Interviewer: What surface of the target, an ANTAR domain-containing protein, does this nanobody binder cover? Both chains are numbered sequentially, without an antibody numbering scheme.

The target is: MDDRVTELGNLRSDNTHLHETMRSGAVVDHAIAVVVALGQLAPEQAEHILQELARHTGIKLRHVAQLLIEWTRTGRLCADLRTELDRQLAGHTKSPQVGV

The starting binder is: EVQLVESGGGLVQPGGSLRLSCAASGRTSSIAVMAWYRQAPGKGRELVAGITSEGSTNYADSVKGRFTISRDNAKNTLYLQMNSLRPEDTAVYYCAAAFYYKSLEDLYDEDLWDYWGQGTLVTVSS

A model of the two together, with the target as the first chain:
């Protein structure tokens, strides 16, 4: 039996897992951009807020990110996250100066 | 924060029944899915049953027809009715909760769960 067929199958499985990992990172980056836009923040500040949302609620970071992204589509965000997001943004919100 | 506390474990003979409870406290209104997991000595944790906030359920093949998961939303309490117990059901049973899921297949992913209880021991022995 030629082990190359088995080796190719393993490589394809590994590649699928890598793509899923990259998509998860893209989800977090997308949520950072949402927070940047909401608060007119530097990306580093928005990332910190996202991490604080996860820490304060106990919800995994990728779940927080997914919930925020779905909120931009649906307008629905659970009360625990909405309250904490509003608190964090109130402490960091800059004056609207951007023409962007 | 959410806190999960299991109860109802104990020693029972084969063929017997137990009902496990998991009291959820804290900010529970947005929990999307809850589940029971179990861990037998020397083995990994495995999904037993899960239930979504909409009432959809999923059961491991090994417990279908014997176990029933249910949730009392007014009391924020998850239940597992275990009938026709077998020695291989001996394990520590854990309650878990998550604020997000995409599909019922996600319930098998241990990394899905945002919160875990401390566990309750069920021993099925003569």
């Amino acid at each position: 039996m030629d082990d190359r067929v088995t080796e190719l199958g393993n490589l394809r499985s590994d590649n699928t897992h890598l793509h899923e990992t990259m998509r998860s990172g893209a989800v977090v980056d997308h949520a950072i951009a949402v927070v940047v836009a909401l608060g007119q923040l530097a990306p580093e500040q928005a990332e910190h807020i996202l991490q604080e949302l996860a820490r304060h609620t106990g919800i995994k970071l990728r779940h927080v990110a997914q919930l925020l992204i779905e909120w931009t589509r649906t307008g629905r965000l659970c009360a625990d996250l909405r309250t904490e997001l509003d608190r964090q943004l109130a402490g960091h919100t800059k004056s609207p100066q951007v023409g962007v | 924060e959410v806190q999960l506390v299991e109860s109802g474990g104990g020693l029972v003979q084969p063929g017997g029944s137990l009902r496990l409870s998991c009291a959820a406290s804290g900010r529970t209104s947005s929990i999307a899915v809850m589940a029971w997991y179990r861990q037998a000595p020397g083995k990994g944790r495995e999904l037993v049953a899960g239930i979504t906030s909409e009432g959809s359920t999923n059961y491991a093949d090994s417990v279908k027809g014997r176990f029933t998961i249910s949730r009392d939303n007014a009391k924020n309490t998850l239940y597992l009715q275990m009938n026709s117990l077998r020695p291989e059901d001996t394990a520590v049973y854990y309650c878990a909760a998550a604020f997000y899921y995409k599909s019922l297949e996600d319930l098998y992913d241990e990394d899905l769960w945002d919160y875990w209880g401390q566990g309750t021991l069920v021993t099925v022995s003569s």

Designer: The patch is mostly helical. It includes the target's His56 and Thr57, a loop from Gly58 to Lys60, and a helical face bearing Arg62, His63, Gln66, Leu67 and Glu70. It continues over Cys78 to the helix carrying Ala79, Asp80, Thr83 and Glu84. Every structure and outcome here is predicted, and none is measured.

Interviewer: Is binding lower or higher after Phe99Leu, in the binder's CDR3 loop?

Designer: Lower, by prediction, so the start remains the running best. Leucine is still hydrophobic but lacks the broad aromatic ring. Neither design has a reliable placement on the target, so contacts cannot explain the loss.

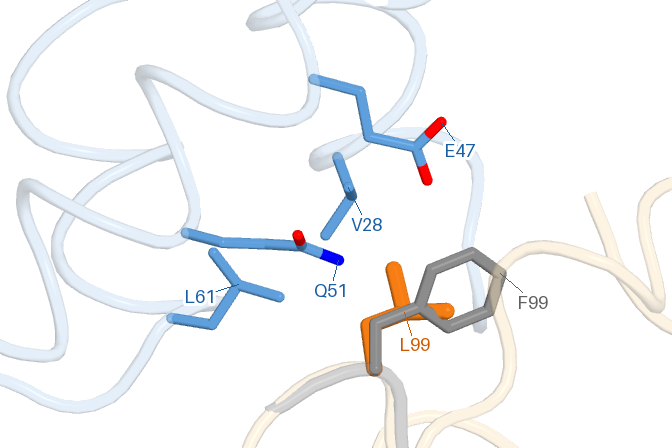
Phe99Leu near target Val28, Glu47, Gln51 and Leu61, with the old binder overlaid on the new pose, the old side chain gray, the new orange and target residues blue. Only one of the repeated predictions is pictured each time, with dashes for its possible hydrogen bonds; the text counts only contacts that most of the models share.

Interviewer: Might Asp114Ser/Tyr115Val, further along CDR3, be expected to bind more poorly?

Designer: Yes, poorer binding is expected. The mutant gives up a negative charge and an aromatic ring together. Its docking is uncertain, and I cannot separate the two effects.

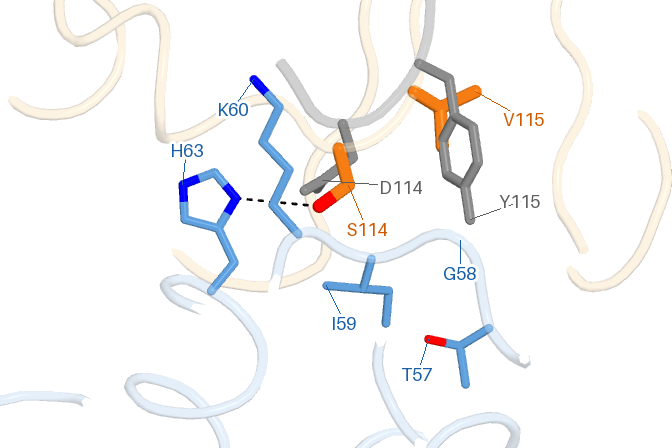
Asp114Ser/Tyr115Val with target Thr57, Gly58, Ile59, Lys60 and His63.

Interviewer: Does Tyr100Leu make the binder less effective?

Designer: Yes, it is predicted to be less effective. This CDR3 position loses its ring and hydroxyl. Hydrophobicity alone may be insufficient there, though I have no dependable contacts to support that.

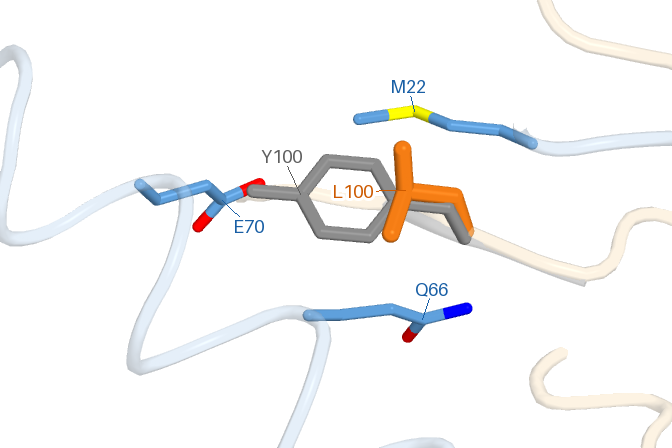
Tyr100Leu near target Met22, Gln66 and Glu70, with the old binder overlaid on the new pose.

Interviewer: What is expected of Tyr100Gln/Asp114Val relative to the running best?

Designer: Binding is likely impaired. A flexible amide replaces the ring, and a branched hydrophobic group replaces the acid. Either could be responsible, and the complex is too uncertain to say why.

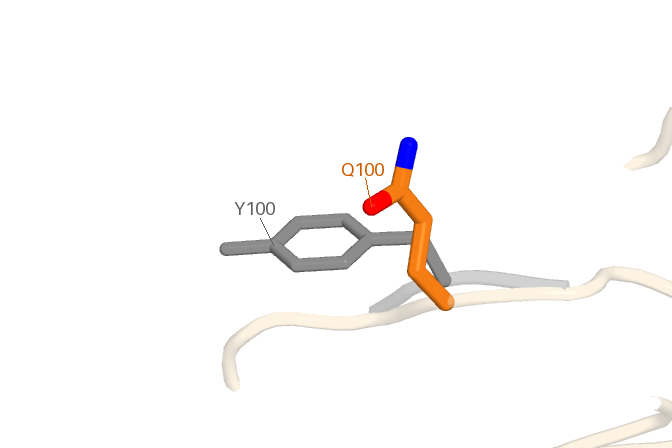
Tyr100Gln, with the old binder overlaid on the new pose and no target residue close enough to draw.

Interviewer: How would Asp114Asn alter the interaction?

Designer: It would weaken it, according to the prediction. Asparagine has nearly the shape of aspartate without the charge, which suggests that the carboxylate matters. There is still no settled pose to identify a partner.

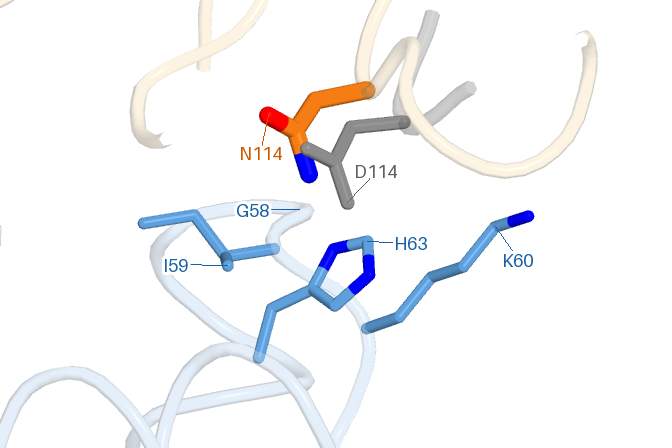
Asp114Asn with target Gly58, Ile59, Lys60 and His63.

Interviewer: Is binding lower or higher with Tyr100Arg?

Designer: Predicted binding is lower. Arginine is large and has a flat end, but it is also flexible and positively charged. It seems a poor substitute for tyrosine, although its contacts are unresolved.

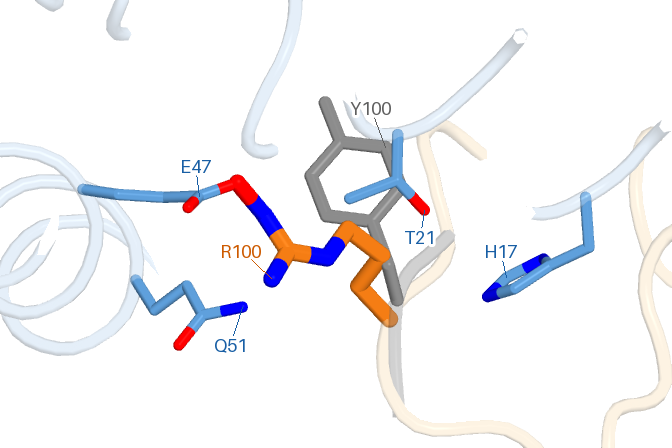
Tyr100Arg near target His17, Thr21, Glu47 and Gln51, with the old binder overlaid on the new pose.

Interviewer: Might Asp114Glu bind more poorly?

Designer: Yes, that is the expectation, again without a trustworthy pose. Glutamate keeps the charge but carries it one carbon further out. Taken with asparagine, this suggests that binder position 114 needs both the charge and the short reach of aspartate.

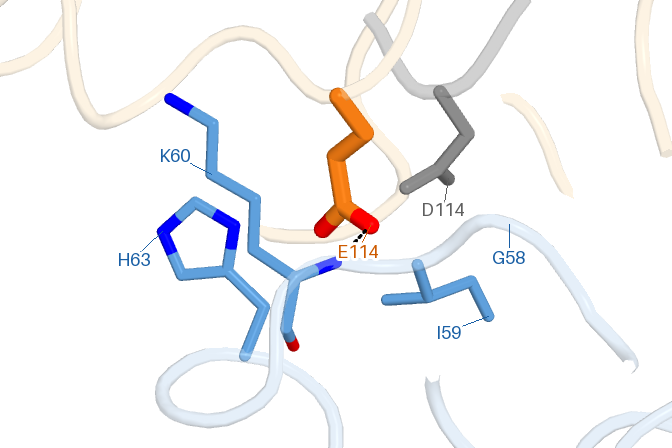
Asp114Glu with target Gly58, Ile59, Lys60 and His63.

Interviewer: Does Tyr100Asn render the binder less effective?

Designer: Yes, less effective in the prediction. The placement remains unclear, but hydrophobic, charged and small polar replacements all fall short at binder position 100, so I infer that the ring is useful.

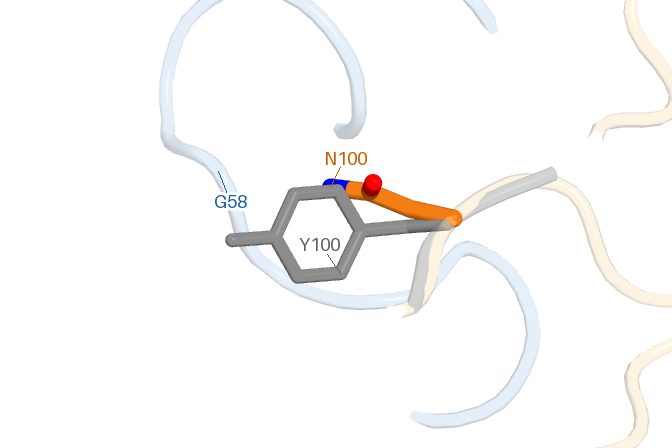
Tyr100Asn near target Gly58, with the old binder overlaid on the new pose.

Interviewer: What is the expected outcome of Ser30Gly, in CDR1?

Designer: Binding is likely much improved, and this mutant becomes the running best. The binder now has a well-defined placement, in which its Gly30 only grazes target Cys78. So slight a contact hardly explains the gain. Removing the side chain may relieve crowding, or glycine may allow a backbone shape that serine disfavors.

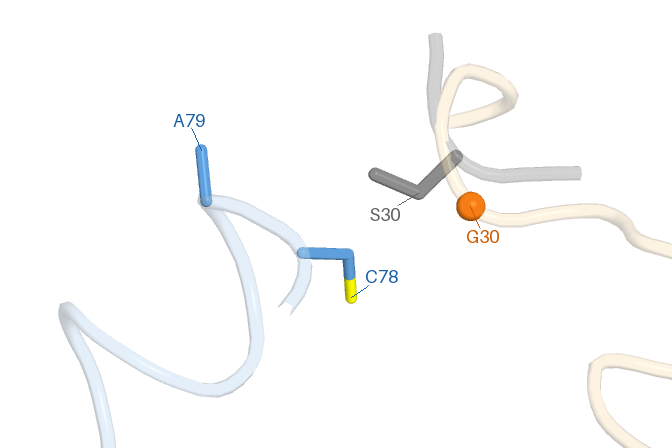
Ser30Gly with target Cys78 and Ala79.

Interviewer: With Gly30 carried forward, how would Asp111Trp affect the interaction?

Designer: It is predicted to weaken it greatly. Asp111, in the binder's CDR3, makes a hydrogen bond through its backbone to target Arg62, whereas the mutant has no clear docking position. Tryptophan has the same backbone atoms, so the harm may be indirect, with its bulk or the lost charge unsettling the loop.

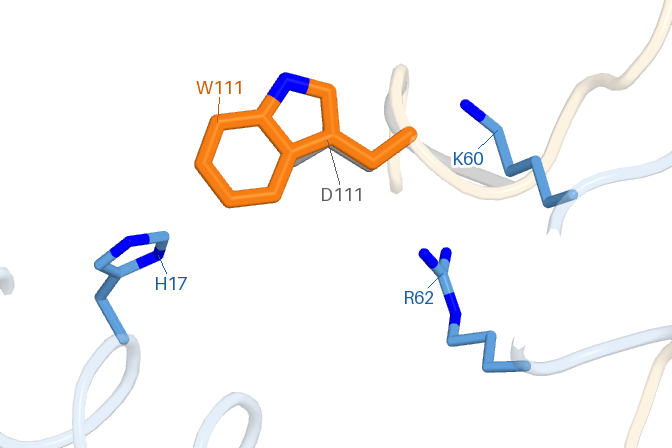
Asp111Trp overlaid on the earlier pose, with target His17, Lys60 and Arg62.

Interviewer: Is binding lower or higher after Leu112Tyr?

Designer: Neither; it is predicted to be essentially the same, so leucine stays. In CDR3, Leu112 brushes target Lys60, Arg62 and His63, while tyrosine rests against His63. Closer contact with one residue need not improve the whole interface.

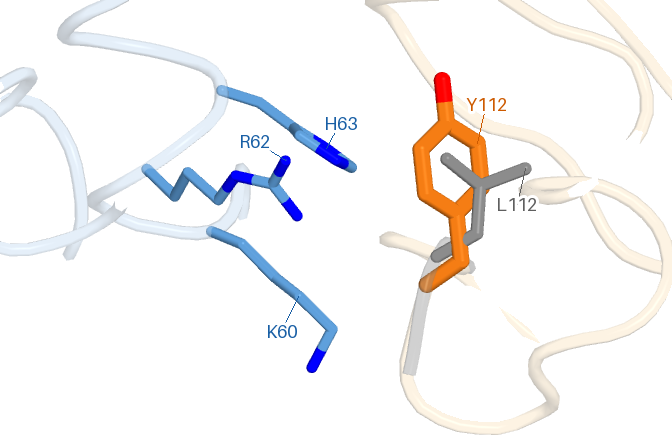
Leu112Tyr with target Lys60, Arg62 and His63.

Interviewer: Might Thr28Asn/Lys102Glu be expected to bind more poorly?

Designer: No; it is expected to bind better, and both changes join the running best. Neither old residue has a persistent target contact. Now Asn28 in CDR1 lightly meets target Asp80, and Glu102 in CDR3 just reaches target Gln66, while binder Tyr100 loses its packing against target Glu70. Both new side chains can form hydrogen bonds, which may suit these polar neighbors, but neither change can be credited alone.

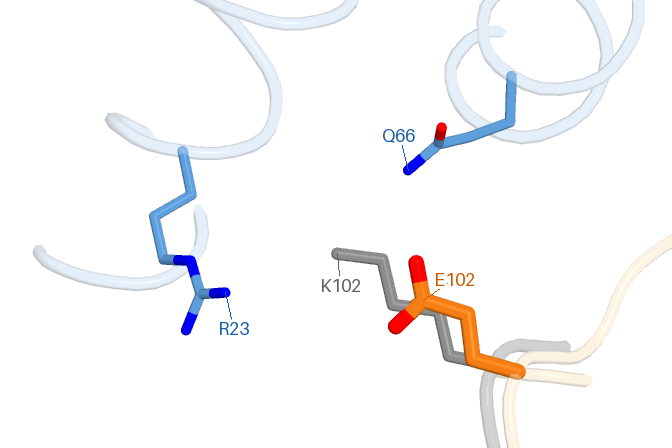
Lys102Glu with target Arg23 and Gln66.

Interviewer: Does Phe99Gly/Tyr115Arg make the binder less effective?

Designer: Yes, far less effective by prediction. Binder Phe99 lies against target Ile59 and Cys78, whereas glycine only skims target Leu67. At binder position 115, arginine preserves tyrosine's hydrogen bond to the backbone of target Thr57 but loses the packing against Gly58. Lost nonpolar contact is a plausible cause, at either position or both.

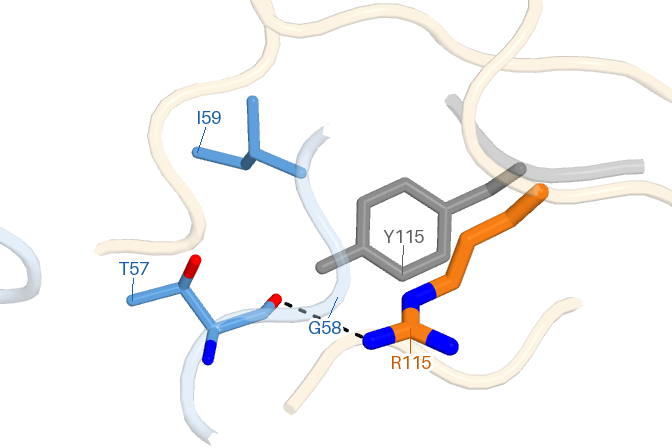
Tyr115Arg with target Thr57, Gly58 and Ile59.

Interviewer: How is Phe99Val/Tyr100Asn expected to compare with the running best?

Designer: Binding is likely severely impaired. In the running best, Phe99 covers target Ile59 and Cys78, and Tyr100 spreads over target His63, Gln66 and Leu67. With both rings gone, the binder has no convincing placement. The smaller side chains probably cannot span that surface.

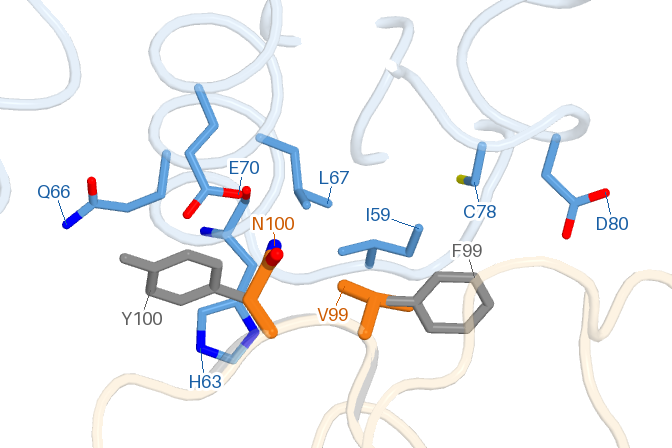
Phe99Val/Tyr100Asn overlaid on the earlier pose, with target residues including Ile59, His63, Gln66, Leu67 and Cys78.

Interviewer: How would Phe99Val/Leu112Val alter the interaction?

Designer: It would sharply weaken the modelled interaction. Binder Val99 still packs against target Ile59, but has Leu67 as its other partner in place of Cys78. Binder Val112 keeps leucine's glancing contacts with target Lys60, Arg62 and His63. The missing ring is a reasonable suspect, since Phe99Leu also loses ground, but this pair does not isolate it.

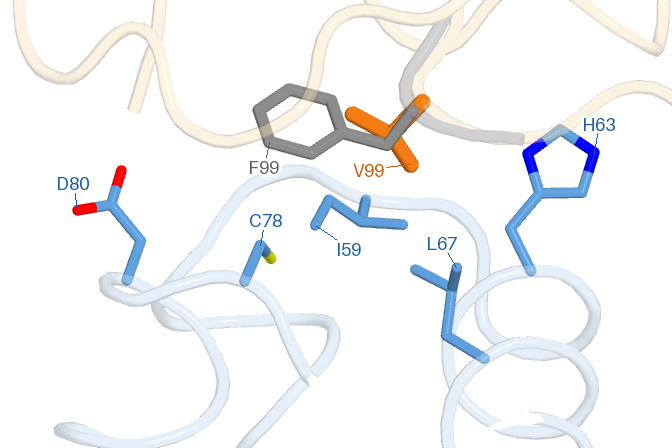
Phe99Val with target Ile59, His63, Leu67, Cys78 and Asp80.

Interviewer: Is binding lower or higher after Ser29Ile/Asp114Thr?

Designer: Much lower, in the prediction. Binder Asp114 sits against target Ile59 and hydrogen-bonds to His63 and the backbone of Lys60, while Ser29 in CDR1 lightly contacts target Ala79 and Asp80. The mutant has no dependable pose. Threonine may fail to reproduce aspartate's bonds, and isoleucine may crowd an acidic spot; their shares are unknown.

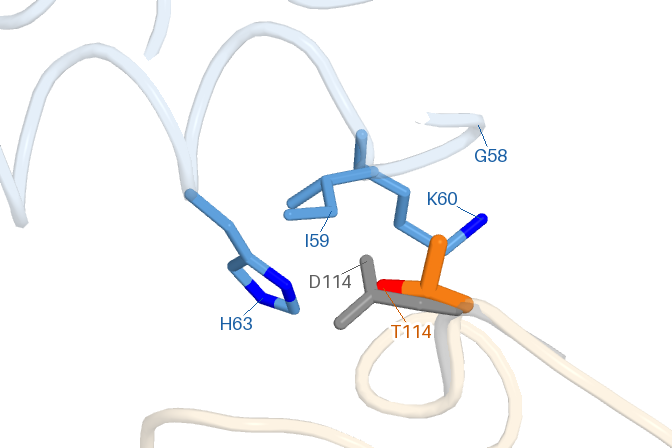
Asp114Thr overlaid on the earlier pose, with target Gly58, Ile59, Lys60 and His63.

Interviewer: Might Tyr115Phe bind more poorly?

Designer: No; better binding is predicted, and it becomes the running best. Removing the hydroxyl costs the hydrogen bond to the backbone of target Thr57, but the ring now lies against target Ile59 as well as Gly58. The added packing may outweigh a bond that competes with water. That fits the arginine mutant, where keeping the bond is not enough to rescue the pair of changes.

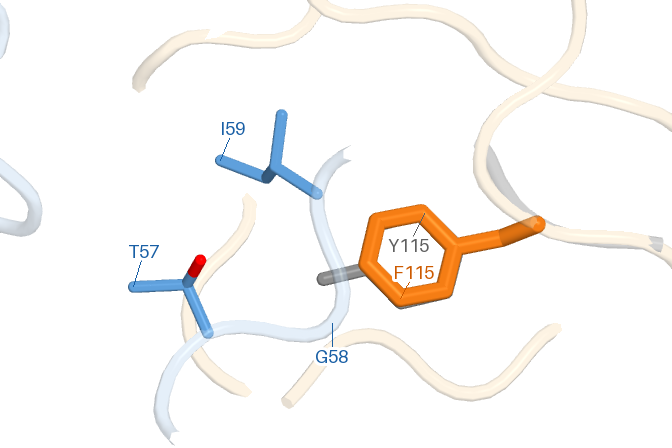
Tyr115Phe with target Thr57, Gly58 and Ile59.

Interviewer: Does Arg27Lys render the binder less effective?

Designer: No; it is predicted to be about equally effective, so arginine stays. Either CDR1 side chain rests against target Asp80. Both are long and positive, which probably suits that acidic neighbor.

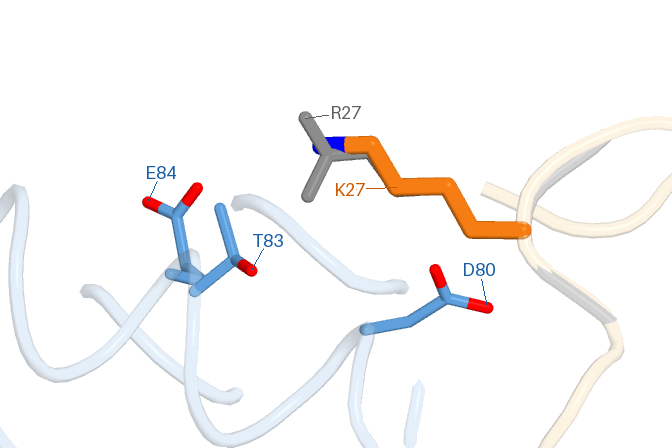
Arg27Lys with target Asp80, Thr83 and Glu84.

Interviewer: Which design is best overall?

Designer: The one carrying Thr28Asn/Ser30Gly/Lys102Glu/Tyr115Phe. It is predicted to bind far better than the start, and its interface is modelled with confidence.

Its sequence is: EVQLVESGGGLVQPGGSLRLSCAASGRNSGIAVMAWYRQAPGKGRELVAGITSEGSTNYADSVKGRFTISRDNAKNTLYLQMNSLRPEDTAVYYCAAAFYYESLEDLYDEDLWDFWGQGTLVTVSS

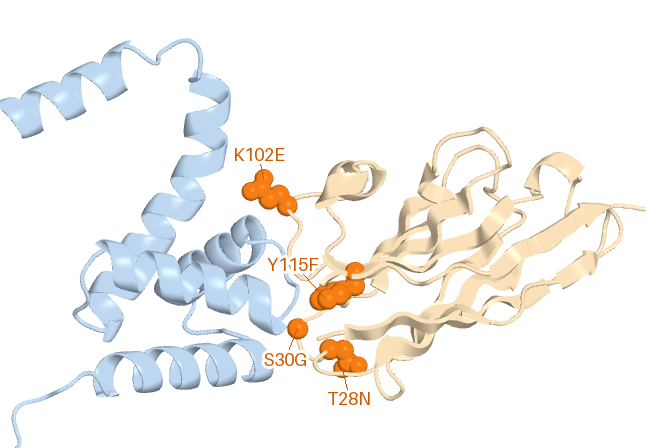
The whole final complex, with the target pale blue, the binder pale orange and the side chains that differ from the start as orange spheres.

Interviewer: What does this target want from a binder?

Designer: The predictions favor an aromatic CDR3, with Phe99 against target Ile59, Tyr100 across target His63, Gln66 and Leu67, and Phe115 over target Gly58 and Ile59. Hydrogen bonds accompany those rings. The binder's short, acidic Asp114 bonds to target His63 and the Lys60 backbone, its Asp111 backbone to target Arg62, and, in the final design, its Glu102 to target Gln66.

In CDR1 they favor glycine at position 30, with Ser29 hydrogen-bonding to target Asp80 and either arginine or lysine at 27 lying against the same acid. Binder Asn28 and Glu102 are supported only as a pair, and binder position 112 accepts leucine or tyrosine.

On the binder, the predictions argue against giving up the rings at 99 and 100, putting tryptophan at 111, or replacing Asp114, even with relatives as close as asparagine and glutamate. Nonaromatic residues at 115 and isoleucine at 29 also look unpromising, though they appear only alongside other changes.